Client: A phenylalanine in a loop stands out at this site on a general stress protein from Bacteroidota, with serines and arginines elsewhere on the same face. I have an 80-residue minibinder for it.

The target sequence is MNWKKLSTMEDLQSAIEESHQTPVGLFKHSTRCSISATAKDRLERNWSKIDGKISPYYLDLIAHRDISNAIQDTFGITHESPQFILLKNGKAVYHESHFGIQVSEIAEQI

The starting binder is DEEEEIRMYIREFAEAAEYLLRKARETKSPKRRRIYLEFAAFIIAFGEEAEEVEDAEEFRRFNEKIMKRLQKIIDILLNQ

A model of the two together, with the target as the first chain:
Amino acid sequence: MNWKKLSTMEDLQSAIEESHQTPVGLFKHSTRCSISATAKDRLERNWSKIDGKISPYYLDLIAHRDISNAIQDTFGITHESPQFILLKNGKAVYHESHFGIQVSEIAEQI
Amino acid sequence: DEEEEIRMYIREFAEAAEYLLRKARETKSPKRRRIYLEFAAFIIAFGEEAEEVEDAEEFRRFNEKIMKRLQKIIDILLNQ
Repeated sequence: MNWKKLSTMEDLQSAIEESHQTPVGLFKHSTRCSISATAKDRLERNWSKIDGKISPYYLDLIAHRDISNAIQDTFGITHESPQFILLKNGKAVYHESHFGIQVSEIAEQI
Repeated sequence: DEEEEIRMYIREFAEAAEYLLRKARETKSPKRRRIYLEFAAFIIAFGEEAEEVEDAEEFRRFNEKIMKRLQKIIDILLNQ
């Protein structure tokens, strides 16, 4: 699994534009926190089930609070950590947080 | 900032417990409700232990120690 990194506001805009061609997953996490690390590990271990069907991006919430705020403002989804948001055609069509982040549920949204 | 990392860790545990309690209230399945409540109890206990750790290095060791346990509990309780 190869994460794309959201490091700038331009990266977020590019991910939104990409969602018109391929579904985009935005994964927000607090690096080195055990809940976020567990969620990331579960996504990575199970990602082969949807590999090539979703373009995965990750956001370091400690380093990039401005991008997290922009995601909330753009899509109207209350911030949570960790959080997974699925974009299609520039719109958030699914989101889940904490222990609810499961590849099996994400696969149902494709 | 080590203090910010500890605050984020504690906040994530508190939010995770609140999430599980919400799922327990929402489900119509008595079996799933019990699982959510039991998992919430584990998360609360881990969070209380974390609050007693005062040194940032000890806190990182605590976090690493429980990560495997947390993953196993999650696999058993949520992916049945």

Consultant: That residue is the target's Phe99, which all three binder helices approach. Every structure and binding effect here is a computed estimate, and none is a measurement. Each variant is compared with the parent sequence, meaning the best design up to that point.

Client: What does E12T, in helix 1, do?

Consultant: It is predicted to impair binding. The binder's Glu12 hydrogen-bonds to the target's Ser30, Ser36 and Ser81 and to the Ser36 backbone, while resting against Cys33, Ile35 and Pro82. The variant has no reliable pose, but threonine is probably too short to reach all those donors.

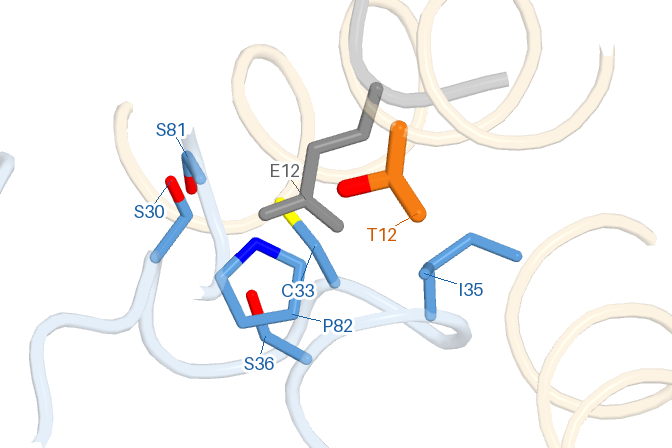
E12T laid onto the parent's pose near target Ser30, Ser36 and Ser81, with the old side chain gray, the new one orange and target residues blue. Dashes in these pictures mark polar contacts in a single prediction; the text goes by what most predictions agree on, which may be fewer bonds.

Client: And Y9R, a turn earlier?

Consultant: This mutation is also predicted to impair binding. The binder's Tyr9 lies against target Cys33 and hydrogen-bonds to Ser34, whereas the arginine variant cannot be placed with confidence. A long, positive side chain may sit badly so near the target's Arg32.

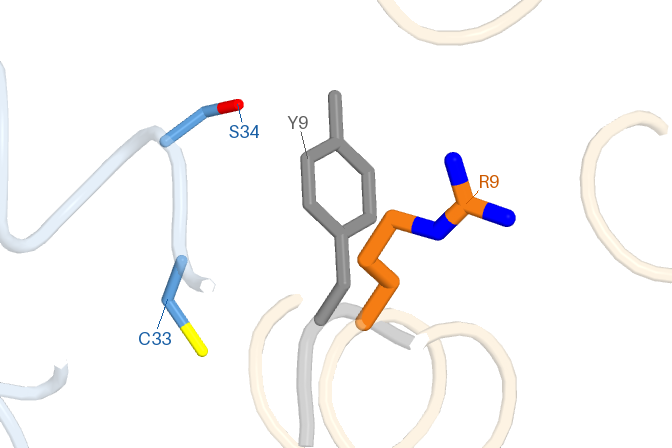
Y9R beside target Cys33 and Ser34.

Client: How does I43F fare in helix 2?

Consultant: The prediction is that it impairs binding. The binder's Ile43 is among the hydrophobic residues surrounding target Phe99. Phenylalanine keeps that character, yet no dependable pose emerges, perhaps because its larger ring crowds the space Phe99 needs.

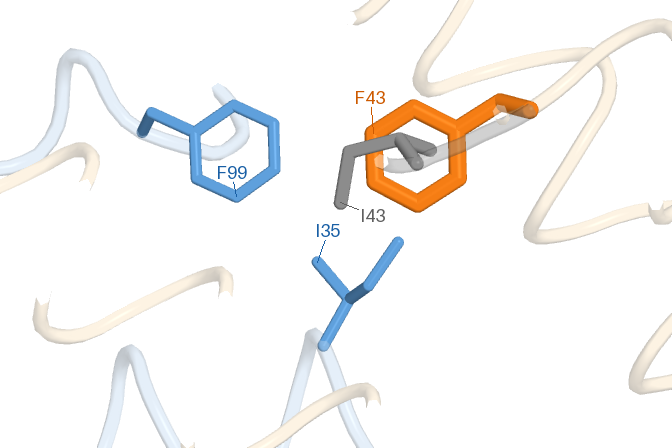
I43F with target Ile35 and Phe99.

Client: What about E5Q, near the start of helix 1?

Consultant: Predicted binding is essentially unchanged, so the parent sequence stays. The binder's Glu5 leans on target Ile62, which glutamine only grazes. Meanwhile binder Met8 picks up Ile62 and binder Arg22 pairs with target Glu80, possibly offsetting the loss.

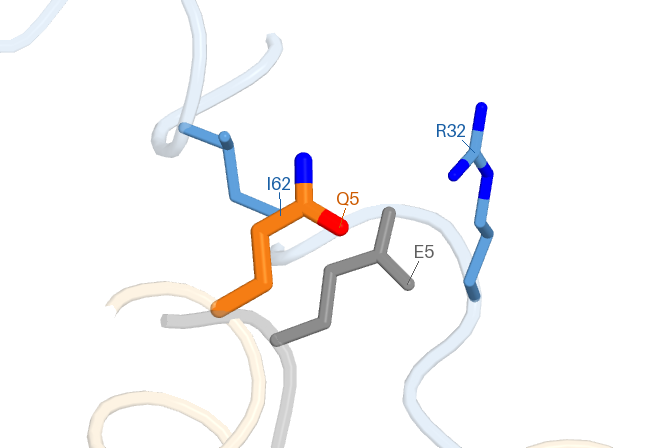
E5Q near target Arg32 and Ile62.

Client: What happens with E12K?

Consultant: Lysine is predicted to impair binding, and the complex becomes uncertain. The target's serine hydroxyls and backbone NH can donate hydrogen bonds to the binder's glutamate. Lysine has the length but cannot accept them, which is the likely difficulty.

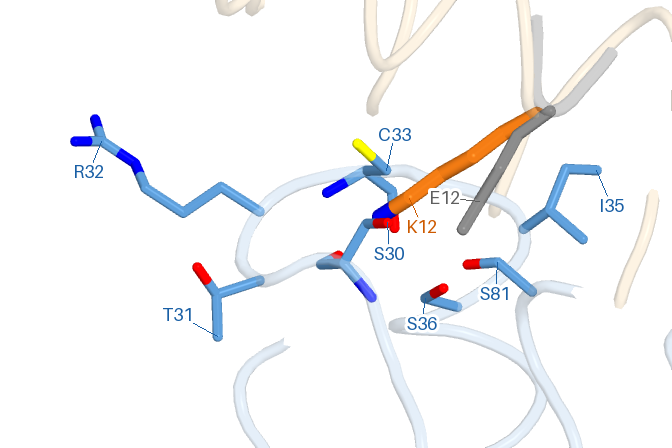
E12K laid onto the parent's pose among target Ser30, Ser36 and Ser81.

Client: And E12R?

Consultant: It too is predicted to impair binding, with no trustworthy pose. Arginine is a versatile hydrogen-bond donor, but the target's serine cluster appears to want a carboxylate acceptor. The parent sequence keeps Glu12.

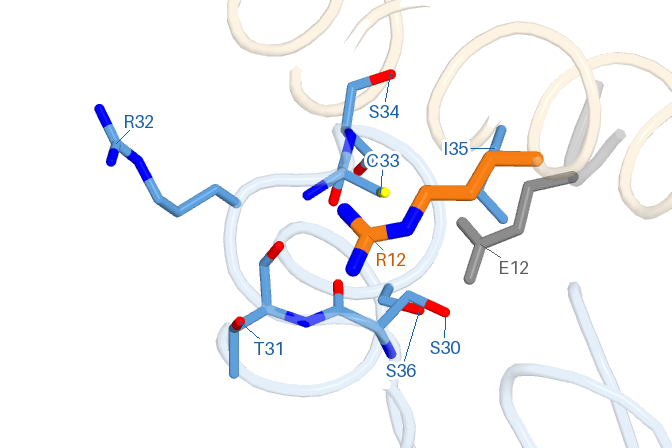
E12R laid onto the parent's pose near target Ser30, Arg32 and Ser36.

Client: What does Q71D do in helix 3?

Consultant: It is predicted to improve binding greatly. The binder's Gln71 only brushes the target's Thr38, Asp41, Arg42 and Arg45. Aspartate forms salt bridges with both arginines, plus a hydrogen bond to Arg42 involving backbone, and these apparently outweigh the like charge of Asp41. Binder Leu70 also takes over the Thr38 contact from Ile74. Q71D joins the parent sequence.

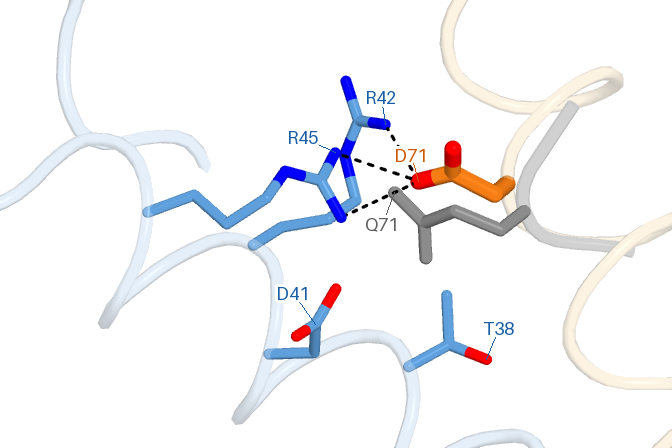
Q71D facing target Thr38, Asp41, Arg42 and Arg45.

Client: How about A56E, earlier in that helix?

Consultant: Binding is predicted to stay about level. The binder's Ala56 has no persistent target contact, and glutamate reaches target Arg32 for a salt bridge. However, binder Tyr9 and Asn63 each lose a hydrogen bond to target Ser34, which may cancel the gain. The mutation is left out of this parent sequence.

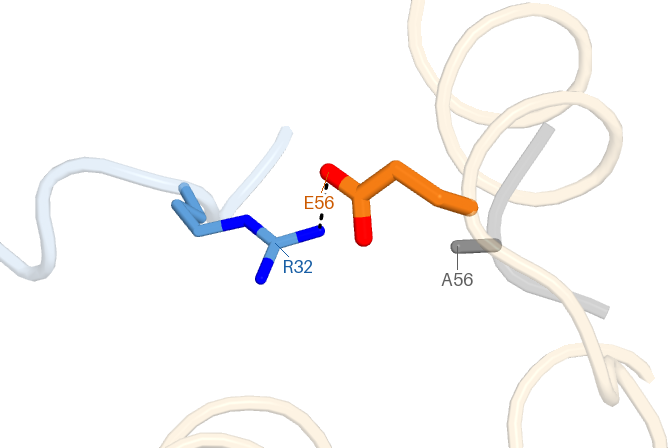
A56E with target Arg32.

Client: What is the result of A16L, in helix 1?

Consultant: A severe impairment of binding is predicted. The binder's Ala16 sits directly against target Phe99, and with leucine there is no credible pose. The small methyl group probably lets the helix approach closely, where leucine would hold it away.

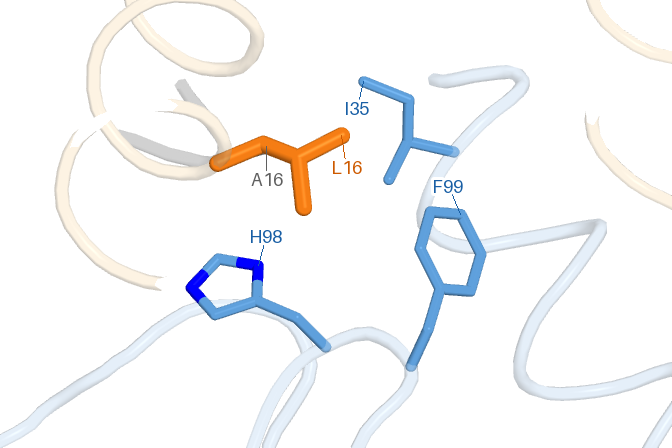
A16L near target Ile35, His98 and Phe99.

Client: And the pair E2L/A16L?

Consultant: Together they are predicted to impair binding heavily, again leaving the pose unresolved. The binder's Glu2 has no lasting target contact to lose. A16L alone has a similarly large effect, so crowding at target Phe99 could account for it, and E2L offers no evident rescue.

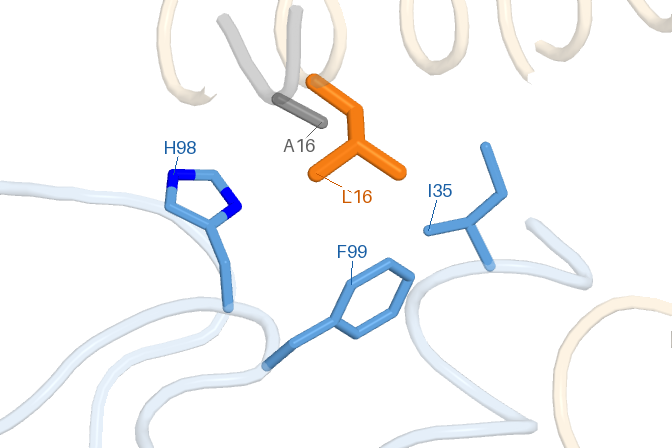
A16L from the E2L/A16L variant, with target Ile35, His98 and Phe99.

Client: What about M67F, in helix 3?

Consultant: That is predicted to impair binding sharply. The binder's Met67 lies over target Ser34 and Ala37. Phenylalanine keeps Ala37 and reaches Thr38 and Asp41 but leaves Ser34, and binder Asn63 loses a hydrogen bond to that serine. A rigid ring seems to fit this helical surface less well than flexible methionine, despite touching more of it.

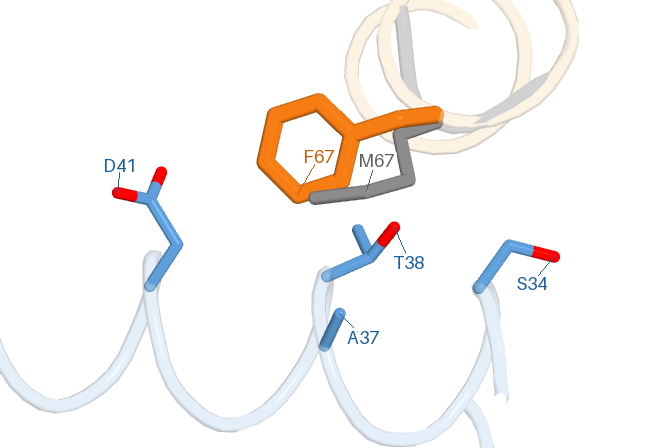
M67F against target Ser34, Ala37, Thr38 and Asp41.

Client: How does E12F/L78I come out?

Consultant: This variant is predicted to impair binding greatly and has no settled pose. Phenylalanine cannot make the hydrogen bonds that binder Glu12 makes with the target's serines, and isoleucine may alter the contact of binder Leu78 with target Gln102. The other Glu12 variants make E12F the natural suspect, but neither mutation is isolated.

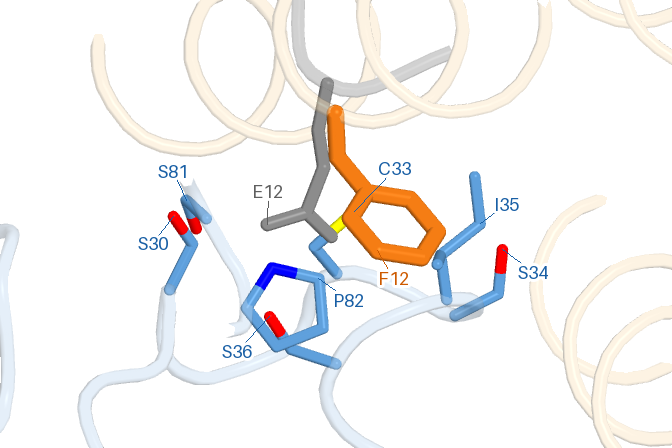
E12F from the E12F/L78I variant, laid onto the parent's pose near target Ser30, Ser36 and Ser81.

Client: And A56E/L78R, both in helix 3?

Consultant: The combination is predicted to improve binding, and both mutations enter the parent sequence. Binder Glu56 again pairs with target Arg32, which binder Tyr9 and Phe59 now also touch. Binder Arg78 keeps leucine's contact with target Gln102 and adds a hydrogen bond, despite the like charge of target Arg42 nearby. Binder Leu77 also meets target Phe99. Since A56E alone is neutral, the gain plausibly comes from L78R or from the two acting together.

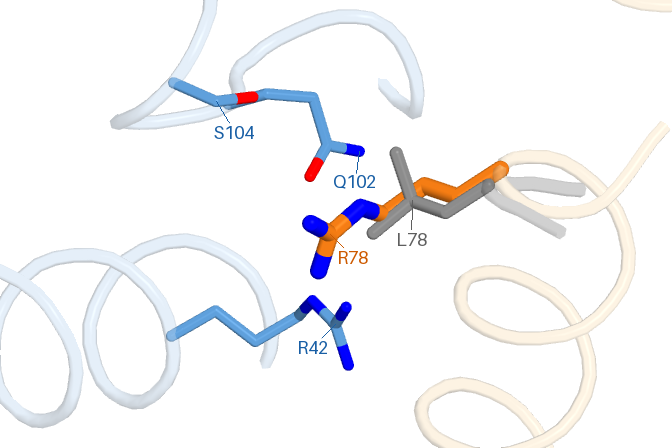
L78R from the A56E/L78R variant, near target Arg42, Gln102 and Ser104.

Client: What does Y19W do in helix 1?

Consultant: It makes little difference to predicted binding and is not kept. The binder's Tyr19 rests on target His98 and Phe99 and hydrogen-bonds to the Gly100 backbone. Tryptophan keeps the packing and bonds instead to Glu96 and the Ser97 backbone, apparently an even trade.

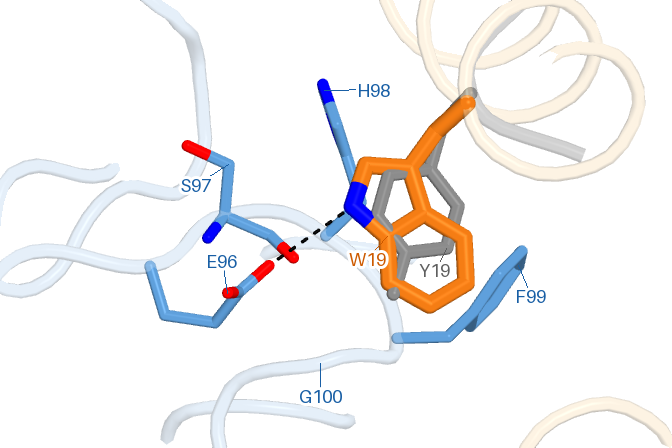
Y19W along target Glu96, Ser97, His98, Phe99 and Gly100.

Client: What about E56S/I74L?

Consultant: Here the prediction is for strongly impaired binding. Serine gives up the salt bridge from binder Glu56 to target Arg32, and binder Phe59 loses that arginine too. Leucine touches target Arg42 and Phe99 just as binder Ile74 does, but binder Phe39 replaces Ile43 against Phe99. Either the lost charge or the repacking could matter, and this variant cannot separate them.

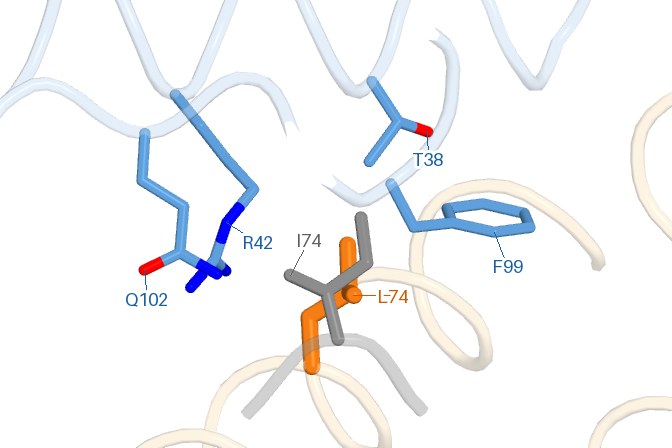
I74L from the E56S/I74L variant, with target Thr38, Arg42, Phe99 and Gln102.

Client: How does Y9T fare?

Consultant: Threonine is predicted to improve binding, so it joins the parent sequence. It keeps only the contact with target Cys33, giving up the tyrosine's packing on Arg32 and hydrogen bond to Ser34. Elsewhere, binder Glu12 gains a hydrogen bond to target Ser30, and binder Asn63 shifts its backbone partner from target Ser34 to Arg32. A compact, uncharged residue may let this loop seat better, which would also fit the Y9R result, though the contacts alone do not settle it.

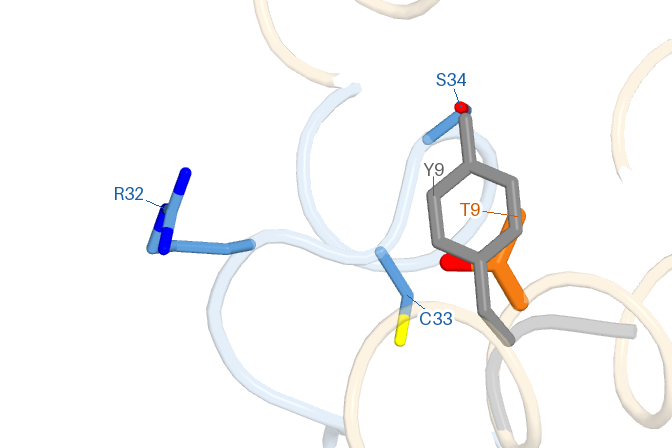
Y9T beside target Arg32, Cys33 and Ser34.

Client: And M8Q/E15K, both in helix 1?

Consultant: They are predicted to impair binding drastically, with no convincing pose. The binder's Met8 covers target Ser30 and Ile62, and its Glu15 hydrogen-bonds to the backbone of target Ser81. Glutamine is more polar than methionine and lysine reverses the charge, so either mutation could be responsible.

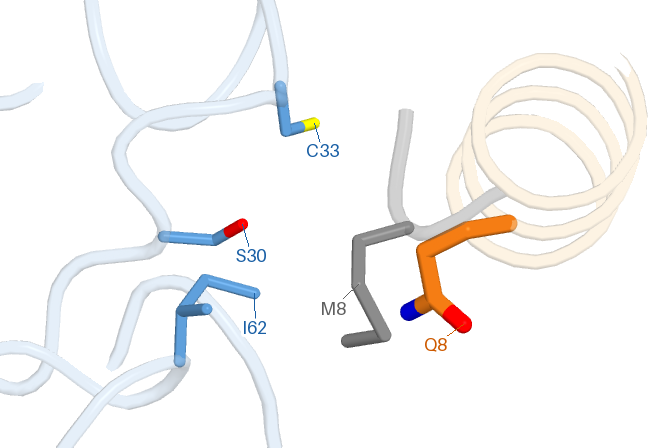
M8Q from the M8Q/E15K variant, near target Ser30, Cys33 and Ile62.

Client: What about R32L, at the binder's own Arg32 in helix 2?

Consultant: It is predicted to impair binding, although neither side chain steadily touches the target. Binder Glu5, Glu15 and Phe59 lose their respective contacts with target Ile62, Ser81 and Arg32. The effect is presumably indirect, and the contacts do not reveal its cause.

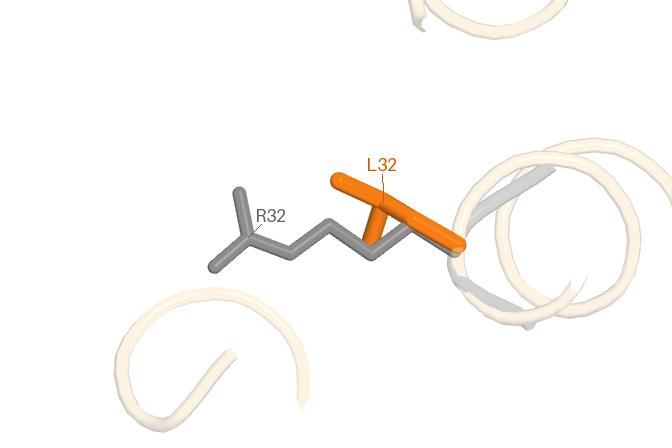
R32L on the binder, with no target residue close enough to draw.

Client: What does A16L do in the current parent sequence?

Consultant: Once again it is predicted to impair binding severely, and the pose is uncertain. The mutations adopted elsewhere seem to make no extra room where binder Ala16 meets target Phe99.

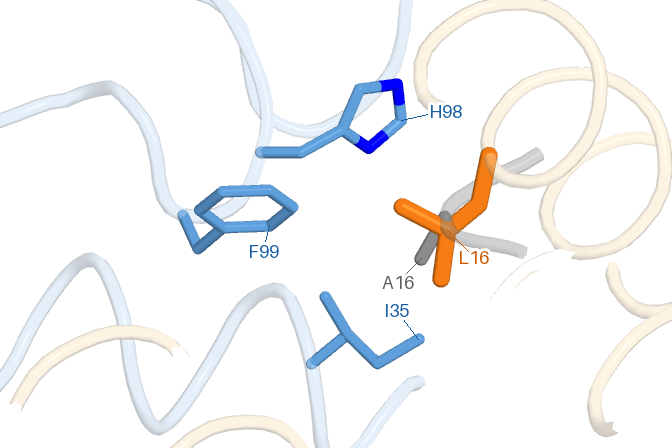
A16L in the updated binder, near target Ile35, His98 and Phe99.

Client: Which design is best overall?

Consultant: It is Y9T/A56E/Q71D/L78R, which has a confidently modelled interface and is predicted to bind far better than the start.

Its sequence is DEEEEIRMTIREFAEAAEYLLRKARETKSPKRRRIYLEFAAFIIAFGEEAEEVEDEEEFRRFNEKIMKRLDKIIDILRNQ

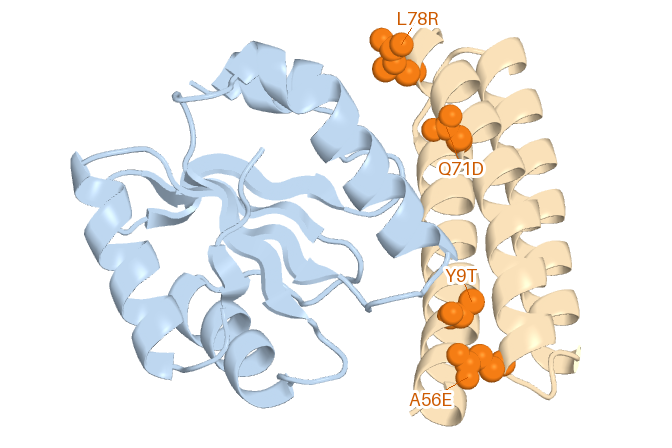
The final complex, with the target pale blue, the binder pale orange and the side chains that differ from the start as orange spheres.

Client: So what does this target want from a binder?

Consultant: The predictions favor a close hydrophobic fit around target Phe99, supplied by binder Ala16, Tyr19, Leu20, Ile43, Leu70, Ile74 and Leu77. Position 19 accepts tyrosine or tryptophan, but 16 appears to need a small side chain and 43 prefers isoleucine to phenylalanine.

They also favor carboxylates in specific places. Binder Glu12 serves the target's Ser30, Ser36 and Ser81, and binder Asp71, the largest predicted gain, pairs with target Arg42 and Arg45. At the edges, compact Thr9 suits target Cys33, flexible Met67 suits Ser34 and Ala37, and Arg78 lies against Gln102. Binder Glu56 is adopted only with Arg78, and its salt bridge does not persist in the final model, so its role is less certain. Binder Met8 and Glu15 look worth keeping, at least as a pair.

The predictions argue against replacing the binder's Glu12, adding bulk at 16, 43 or 67, putting arginine at 9, or assuming that a residue off the interface, such as the binder's Arg32, is free to change.